Variants of a minibinder against a Bombilactobacillus CRM domain-containing protein

Target, the CRM domain-containing protein: MITPKQRQFLRGQAQKLSPMLQIGKNGITKTVLQQIQWQINAQELIKISILPNSSVQSEELIQQVQKFDTQIQYVQDIGRMVILYKQAPQPSHRHLSLKVKQISR

Starting minibinder, 92 residues: PERLNREFQREFMEAVERGDWPAMGRALLNFFRQLEELAKRLDAEGLEKVKLMMRQHLGFFEEMVAEFGQATPEVEEILARVRAINRRVQAR

Folding the sequences together gives this model.
Amino acid sequence: MITPKQRQFLRGQAQKLSPMLQIGKNGITKTVLQQIQWQINAQELIKISILPNSSVQSEELIQQVQKFDTQIQYVQDIGRMVILYKQAPQPSHRHLSLKVKQISR
Amino acid sequence: PERLNREFQREFMEAVERGDWPAMGRALLNFFRQLEELAKRLDAEGLEKVKLMMRQHLGFFEEMVAEFGQATPEVEEILARVRAINRRVQAR
Repeated sequence: MITPKQRQFLRGQAQKLSPMLQIGKNGITKTVLQQIQWQINAQELIKISILPNSSVQSEELIQQVQKFDTQIQYVQDIGRMVILYKQAPQPSHRHLSLKVKQISR
Repeated sequence: PERLNREFQREFMEAVERGDWPAMGRALLNFFRQLEELAKRLDAEGLEKVKLMMRQHLGFFEEMVAEFGQATPEVEEILARVRAINRRVQAR
């Protein structure tokens, strides 16, 4: 579980990201969850946009994503953007998580 | 560029459902071709957003290809074309 200080660091890092994945009218499908997992396993910190035509709430997205992969952690939801973090399972993908581990409580 | 990203996402996800790695690469190539054309009409701020979007998508696909061992000659040929477009846009 990331600490409040680590979460604050991740919020700052997320400002550099563009939302690559968008949640639209069709909501949260298994394919969407799989894509979220693939992206976060590769990039560790991702930003998801919930489009205005979607009835999905950020809380719902966070809950379903964490049920799908319990290692995914909430960082921030602001407006219709949701930011999620996970330490990459492959060591070769671990860049941001190495910096996160250096942050003390 | 958000509309182009949604169209790319739909095409890419369809290829993922089939397990068709060359089709995933072609979706990315089509997307980058469209982004390159769009970039010709953008101001400096819009261009920087496109550059970022391209780097994120290319980096992600390269990691997927490496993770799943899919660097076949066909996929690499498509990636070479995608990388060429990226280099041209990043240089602007």

The binder met the target with helices 1 and 3. Helix 1 ran past target Met20, the strand residues Leu21 and Gln22, and the helix carrying Thr31, Gln35 and Trp38. Helix 3 covered the target loop from Leu17 to Met20, crossed Trp38 and Gln39, and reached Gln90. All structures and effects described here came from computational prediction and scoring of the interface, and none was measured. Each design was compared with the parent sequence, meaning the best one up to that point.

Mutating binder Phe68 to Gln, on helix 3, was predicted to be harmless. Gln lay against target Trp38 as the ring had, so this contact did not appear to need an aromatic partner. The mutation brought no gain and was not kept.

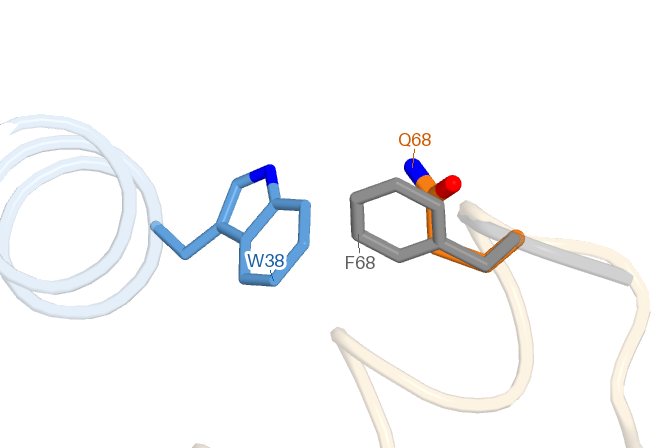
Phe68 to Gln beside target Trp38, with the old binder laid onto the new pose, the old side chain gray, the new one orange and the target residue blue. Dashes in these pictures mark polar contacts in a single prediction; the text counts only contacts that most of the models share.

Phe12 to Ala, on helix 1, gave a much poorer predicted binder. Phe12 had rested on target Gln35, and with only a methyl group there the binder could not be placed reliably. Loss of the ring's broad surface was a plausible cause.

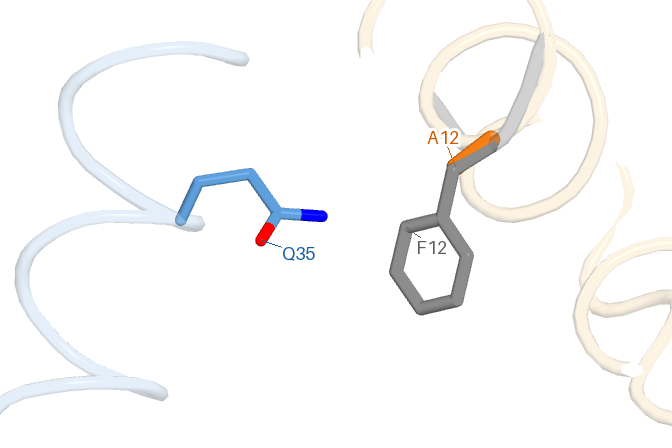
Phe12 to Ala near target Gln35, with the variant laid onto the earlier design's pose.

With His57 to Leu, on helix 3, the design underperformed badly in silico. His57 had contacted Met20 in the target loop, and the variant had no dependable docking arrangement. Leu usually suits a methionine neighbor, so the flat shape or polarity of His may have mattered.

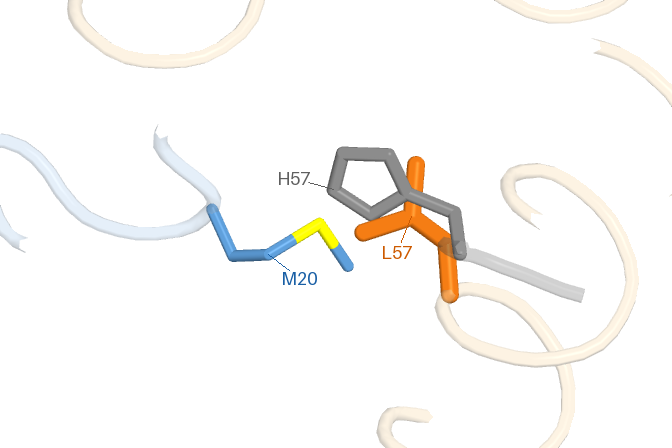
His57 to Leu next to target Met20.

Phe12 to Leu was predicted to be very harmful. The complex was again too uncertain to show what became of the contact with target Gln35. Together with the Ala result, this suggested that a smaller aliphatic group could not replace the ring, either at the interface or in supporting the binder's fold.

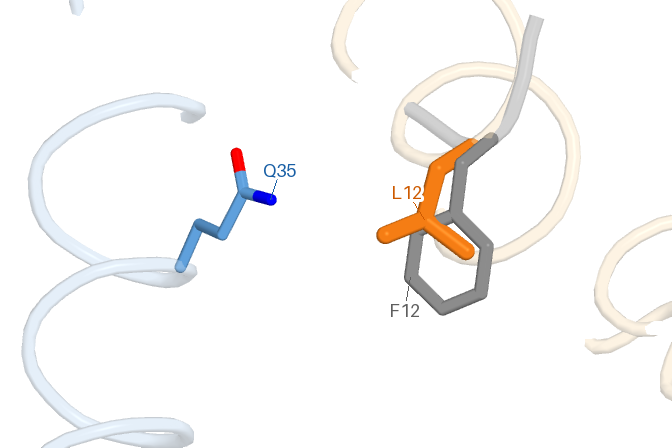
Phe12 to Leu with target Gln35.

Changing Glu67 to Phe, on helix 3, made a poorer predicted binder. Glu67 had lain against the target loop residue Gln90, whereas the variant's placement was unresolved. A hydrophobic ring may have been a poor match for that polar neighbor.

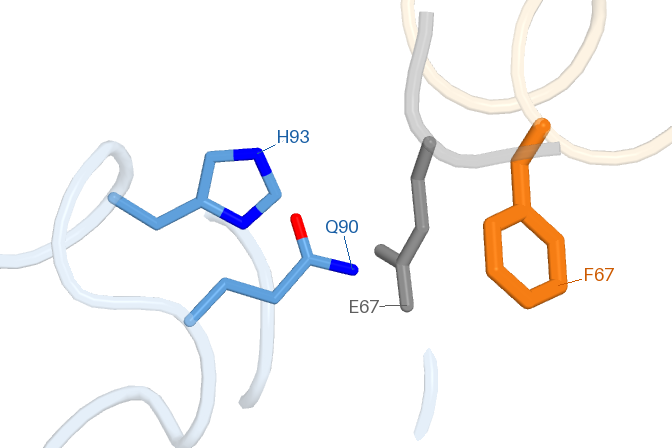
Glu67 to Phe near target Gln90 and His93.

Phe68 to Leu performed about as well as the parent sequence in silico. Leu retained the contact with target Trp38. Elsewhere, binder Gln9 gained hydrogen bonds to the target backbone, while binder Asn5, Met13 and Val16 lost contacts. Position 68 thus tolerated both polar and aliphatic replacements, and Phe stayed.

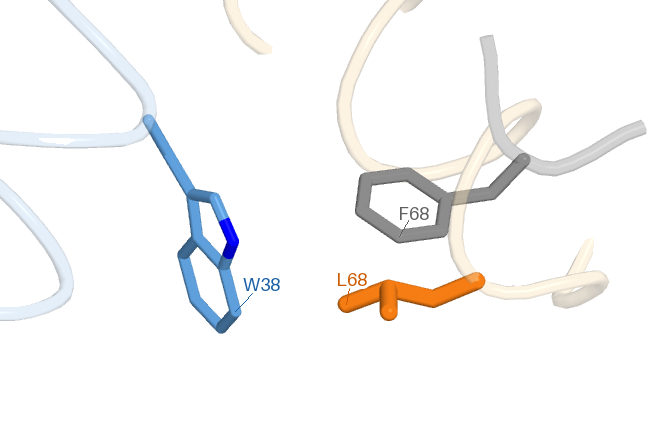
Phe68 to Leu beside target Trp38.

The Phe60 to Met mutation, on helix 3, was predicted to be harmful. Phe60 had bridged target Met20 in the loop and Trp38 and Gln39 in the helix. No trustworthy complex emerged with Met, whose flexible chain perhaps filled that space less well than a rigid ring.

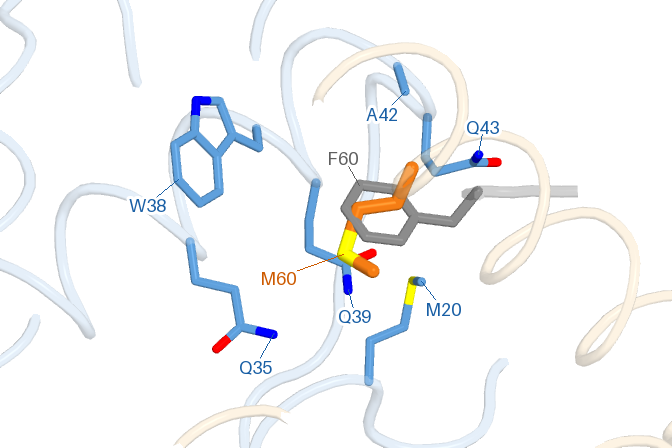
Phe60 to Met among target Met20, Gln35, Trp38 and Gln39.

Glu67 to Ala underperformed by a wide margin in silico. It shortened the side chain that had reached target Gln90 and left the binding geometry in doubt. Since Phe had also done poorly, both reach and polarity may have counted, although the Gln90 contact alone hardly explained so large a drop.

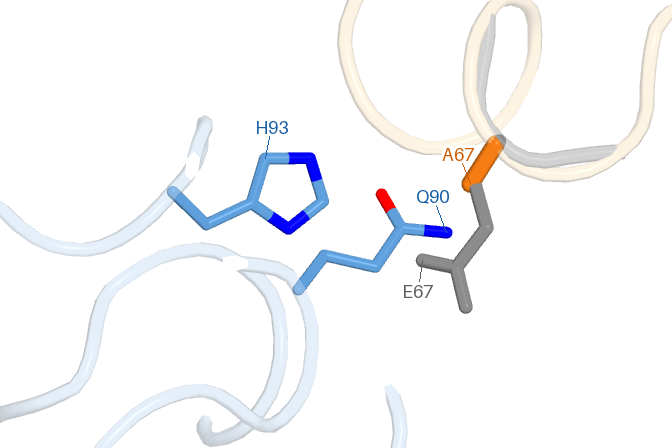
Glu67 to Ala near target Gln90 and His93, with the variant laid onto the earlier design's pose.

Glu63 to Tyr, on helix 3, gave a much better predicted binder. Glu had only grazed target Ala42 and His93, while Tyr settled against both and against Asn41. The ring probably covered a patch of helical surface that a carboxylate, which prefers to stay in water, had left unused. Tyr63 entered the parent sequence.

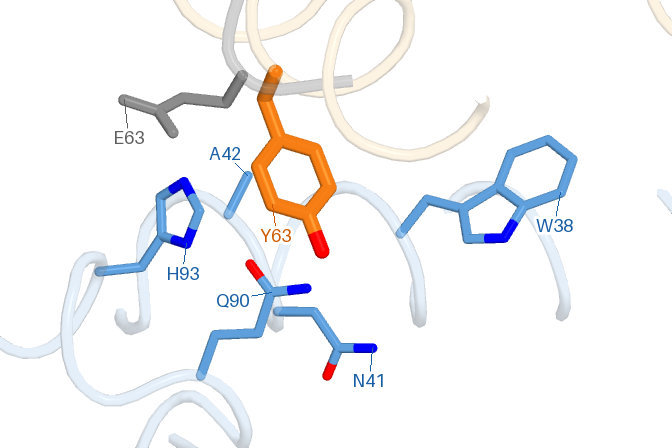
Glu63 to Tyr with target Trp38, Asn41, Ala42 and His93.

Tyr63 to Val underperformed the new parent sequence in silico. Val still touched target Ala42 and His93 but no longer reached Asn41, and binder Glu67 lost a hydrogen bond that it made to target Gln90 in the parent. The short, branched side chain seemed to cover too little of the patch.

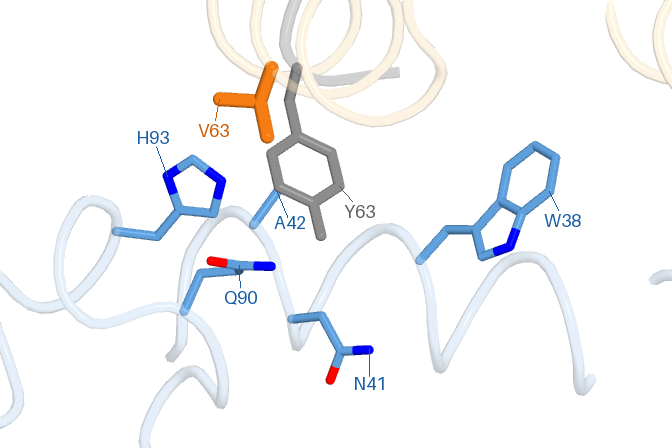
Tyr63 to Val near target Asn41, Ala42, Gln90 and His93.

Mutation of Met53 to Phe, on helix 3, was predicted to be strongly harmful. Met had only brushed target Ser18, and Phe made fuller contact with it. However, binder Leu52 came away from Ser18, binder Asn5 lost its hydrogen bond to the target Pro19 backbone, and binder Arg6 no longer lay on target Gln22. The added bulk may have disturbed the seating of both helices.

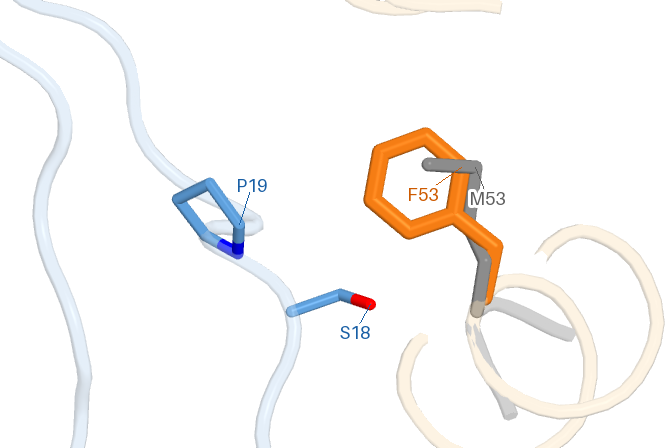
Met53 to Phe beside target Ser18 and Pro19.

The design carrying Gln56 to Asp, on helix 3, was a poorer predicted binder. Gln had lain along target Leu17, Ser18 and Met20, hydrogen bonding to the Ser18 backbone and, through its own backbone, to target Gln43. Asp preserved those bonds and bonded to the Ser18 side chain too, but its packing shrank to Met20. Binder Leu52 also left target Lys16 and Leu17. The extra bond apparently did not repay the reduced coverage of the loop.

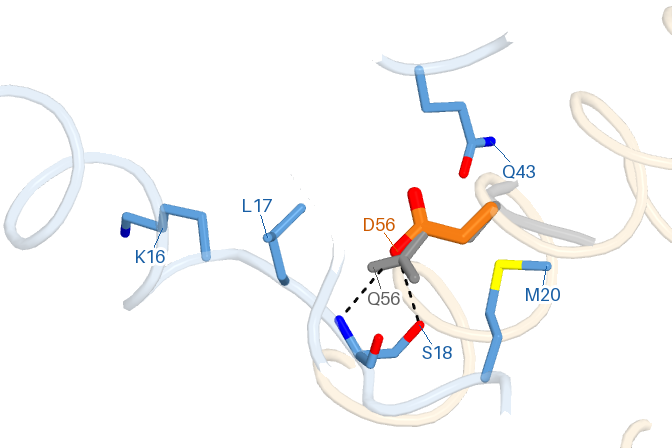
Gln56 to Asp with target Leu17, Ser18, Met20 and Gln43.

Tyr63 to Arg underperformed severely in silico. Arg stayed against target His93 and formed hydrogen bonds to Gln43 and the Ala42 backbone, but gave up the packing on Asn41 and Ala42. The bond from binder Glu67 to target Gln90 also disappeared. Across Glu, Val, Arg and Tyr, this patch seemed to favor a broad, uncharged side chain.

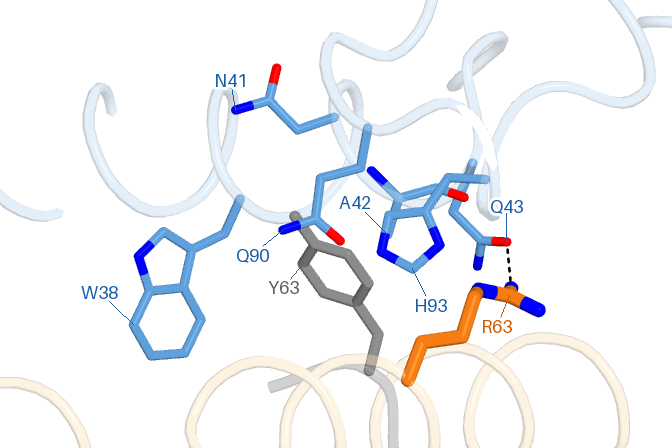
Tyr63 to Arg among target Asn41, Ala42, Gln43 and His93.

Gln56 to Arg was predicted to be helpful. Arg let go of target Ser18, held on to Leu17 and Met20, and extended to lie against Gln43, hydrogen bonding to it and to the backbone of the strand residue Leu45. Its length and donor-rich tip likely made this span possible. Binder Glu2 took up a hydrogen bond to target Ser18 and binder Gln9 added bonds to the target backbone, although binder Asn5, Arg6 and Val16 lost contacts. Arg56 was carried forward with Tyr63.

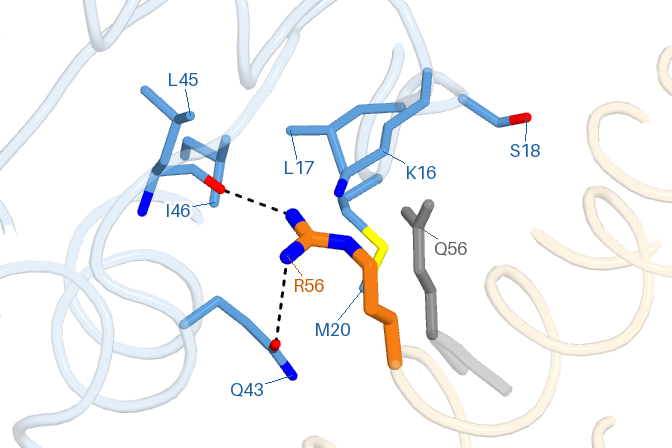
Gln56 to Arg with target Leu17, Ser18, Met20, Gln43 and Leu45.

Changing Lys49 to Thr, on helix 3, left predicted binding about the same. Both side chains merely skimmed target Ser18, consistent with a peripheral position where length and charge mattered little. The parent sequence kept Lys.

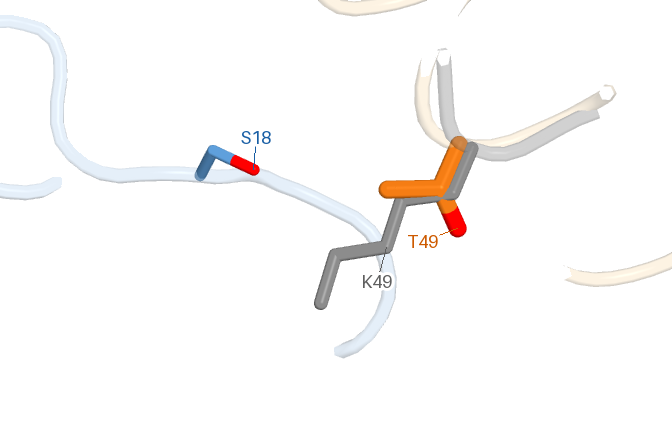
Lys49 to Thr near target Ser18.

Arg56 to Ile produced a far poorer predicted binder. The variant could not be positioned with confidence, so its contacts were unknown. Ile lacked the length and side-chain donors that Arg had used at target Gln43 and Leu45. This fitted the Asp and Gln results in suggesting a preference for a long hydrogen bond donor.

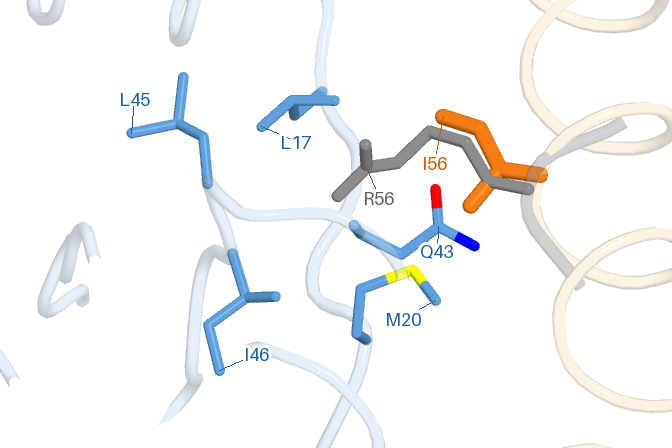
Arg56 to Ile among target Leu17, Met20, Gln43 and Leu45.

With Gln9 to Leu, on helix 1, the design outperformed the parent sequence in silico. Gln had hydrogen bonded to the backbone of target Pro19, Leu21 and Gln22 while resting against Leu21 and Gln22. Leu gave up the bonds but fitted along the whole stretch from Pro19 to Gln22. Nonpolar contact there was presumably worth more than polar bonds that had to compete with water. Leu9 was kept, even though binder Glu67 lost its hydrogen bond to target Gln90.

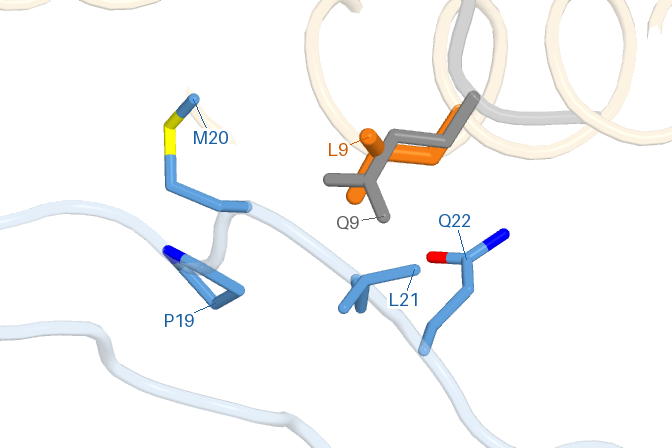
Gln9 to Leu beside target Pro19, Met20, Leu21 and Gln22.

Phe60 to Tyr was predicted to be harmless. The ring remained against target Trp38 and Gln39, the hydroxyl added a hydrogen bond to target Gln35, and binder Glu67 regained its bond to target Gln90. These bonds brought no clear benefit, and the earlier Met result pointed to the ring as the useful feature. Phe60 was retained.

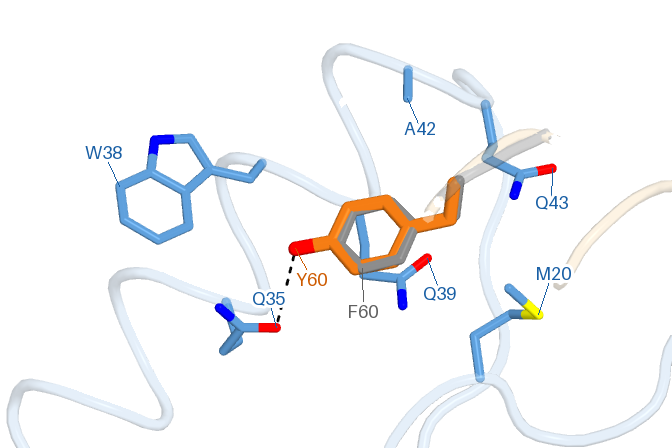
Phe60 to Tyr with target Gln35, Trp38 and Gln39.

The best design combined Gln9 to Leu, Gln56 to Arg and Glu63 to Tyr. It was a far better predicted binder than the start, and its interface was modeled with confidence.

Final sequence: PERLNREFLREFMEAVERGDWPAMGRALLNFFRQLEELAKRLDAEGLEKVKLMMRRHLGFFEYMVAEFGQATPEVEEILARVRAINRRVQAR

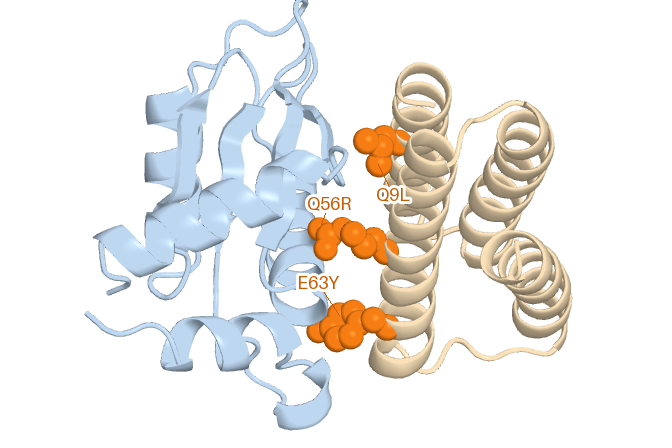
The whole final complex, with the target pale blue, the binder pale orange and the side chains that differ from the start as orange spheres.

Overall, the predictions favored a nonpolar Leu at binder position 9 along target Pro19 to Gln22, a long donor such as Arg at 56 reaching target Gln43 and Leu45, an aromatic ring at 60 against target Trp38 and Gln39, and Tyr at 63 over target Trp38, Ala42 and His93. They also favored keeping binder His57 against target Met20, along with binder Phe12 and Glu67, although neither of those two was a main contact in the final complex. Binder positions 49 and 68 tolerated the replacements tried. The predictions argued against a bulky ring at 53, Asp or Ile at 56, small or charged residues at 63, and removing the rings at 12, 57 or 60. Added hydrogen bonds did not improve predicted binding when they came with a net loss of packing.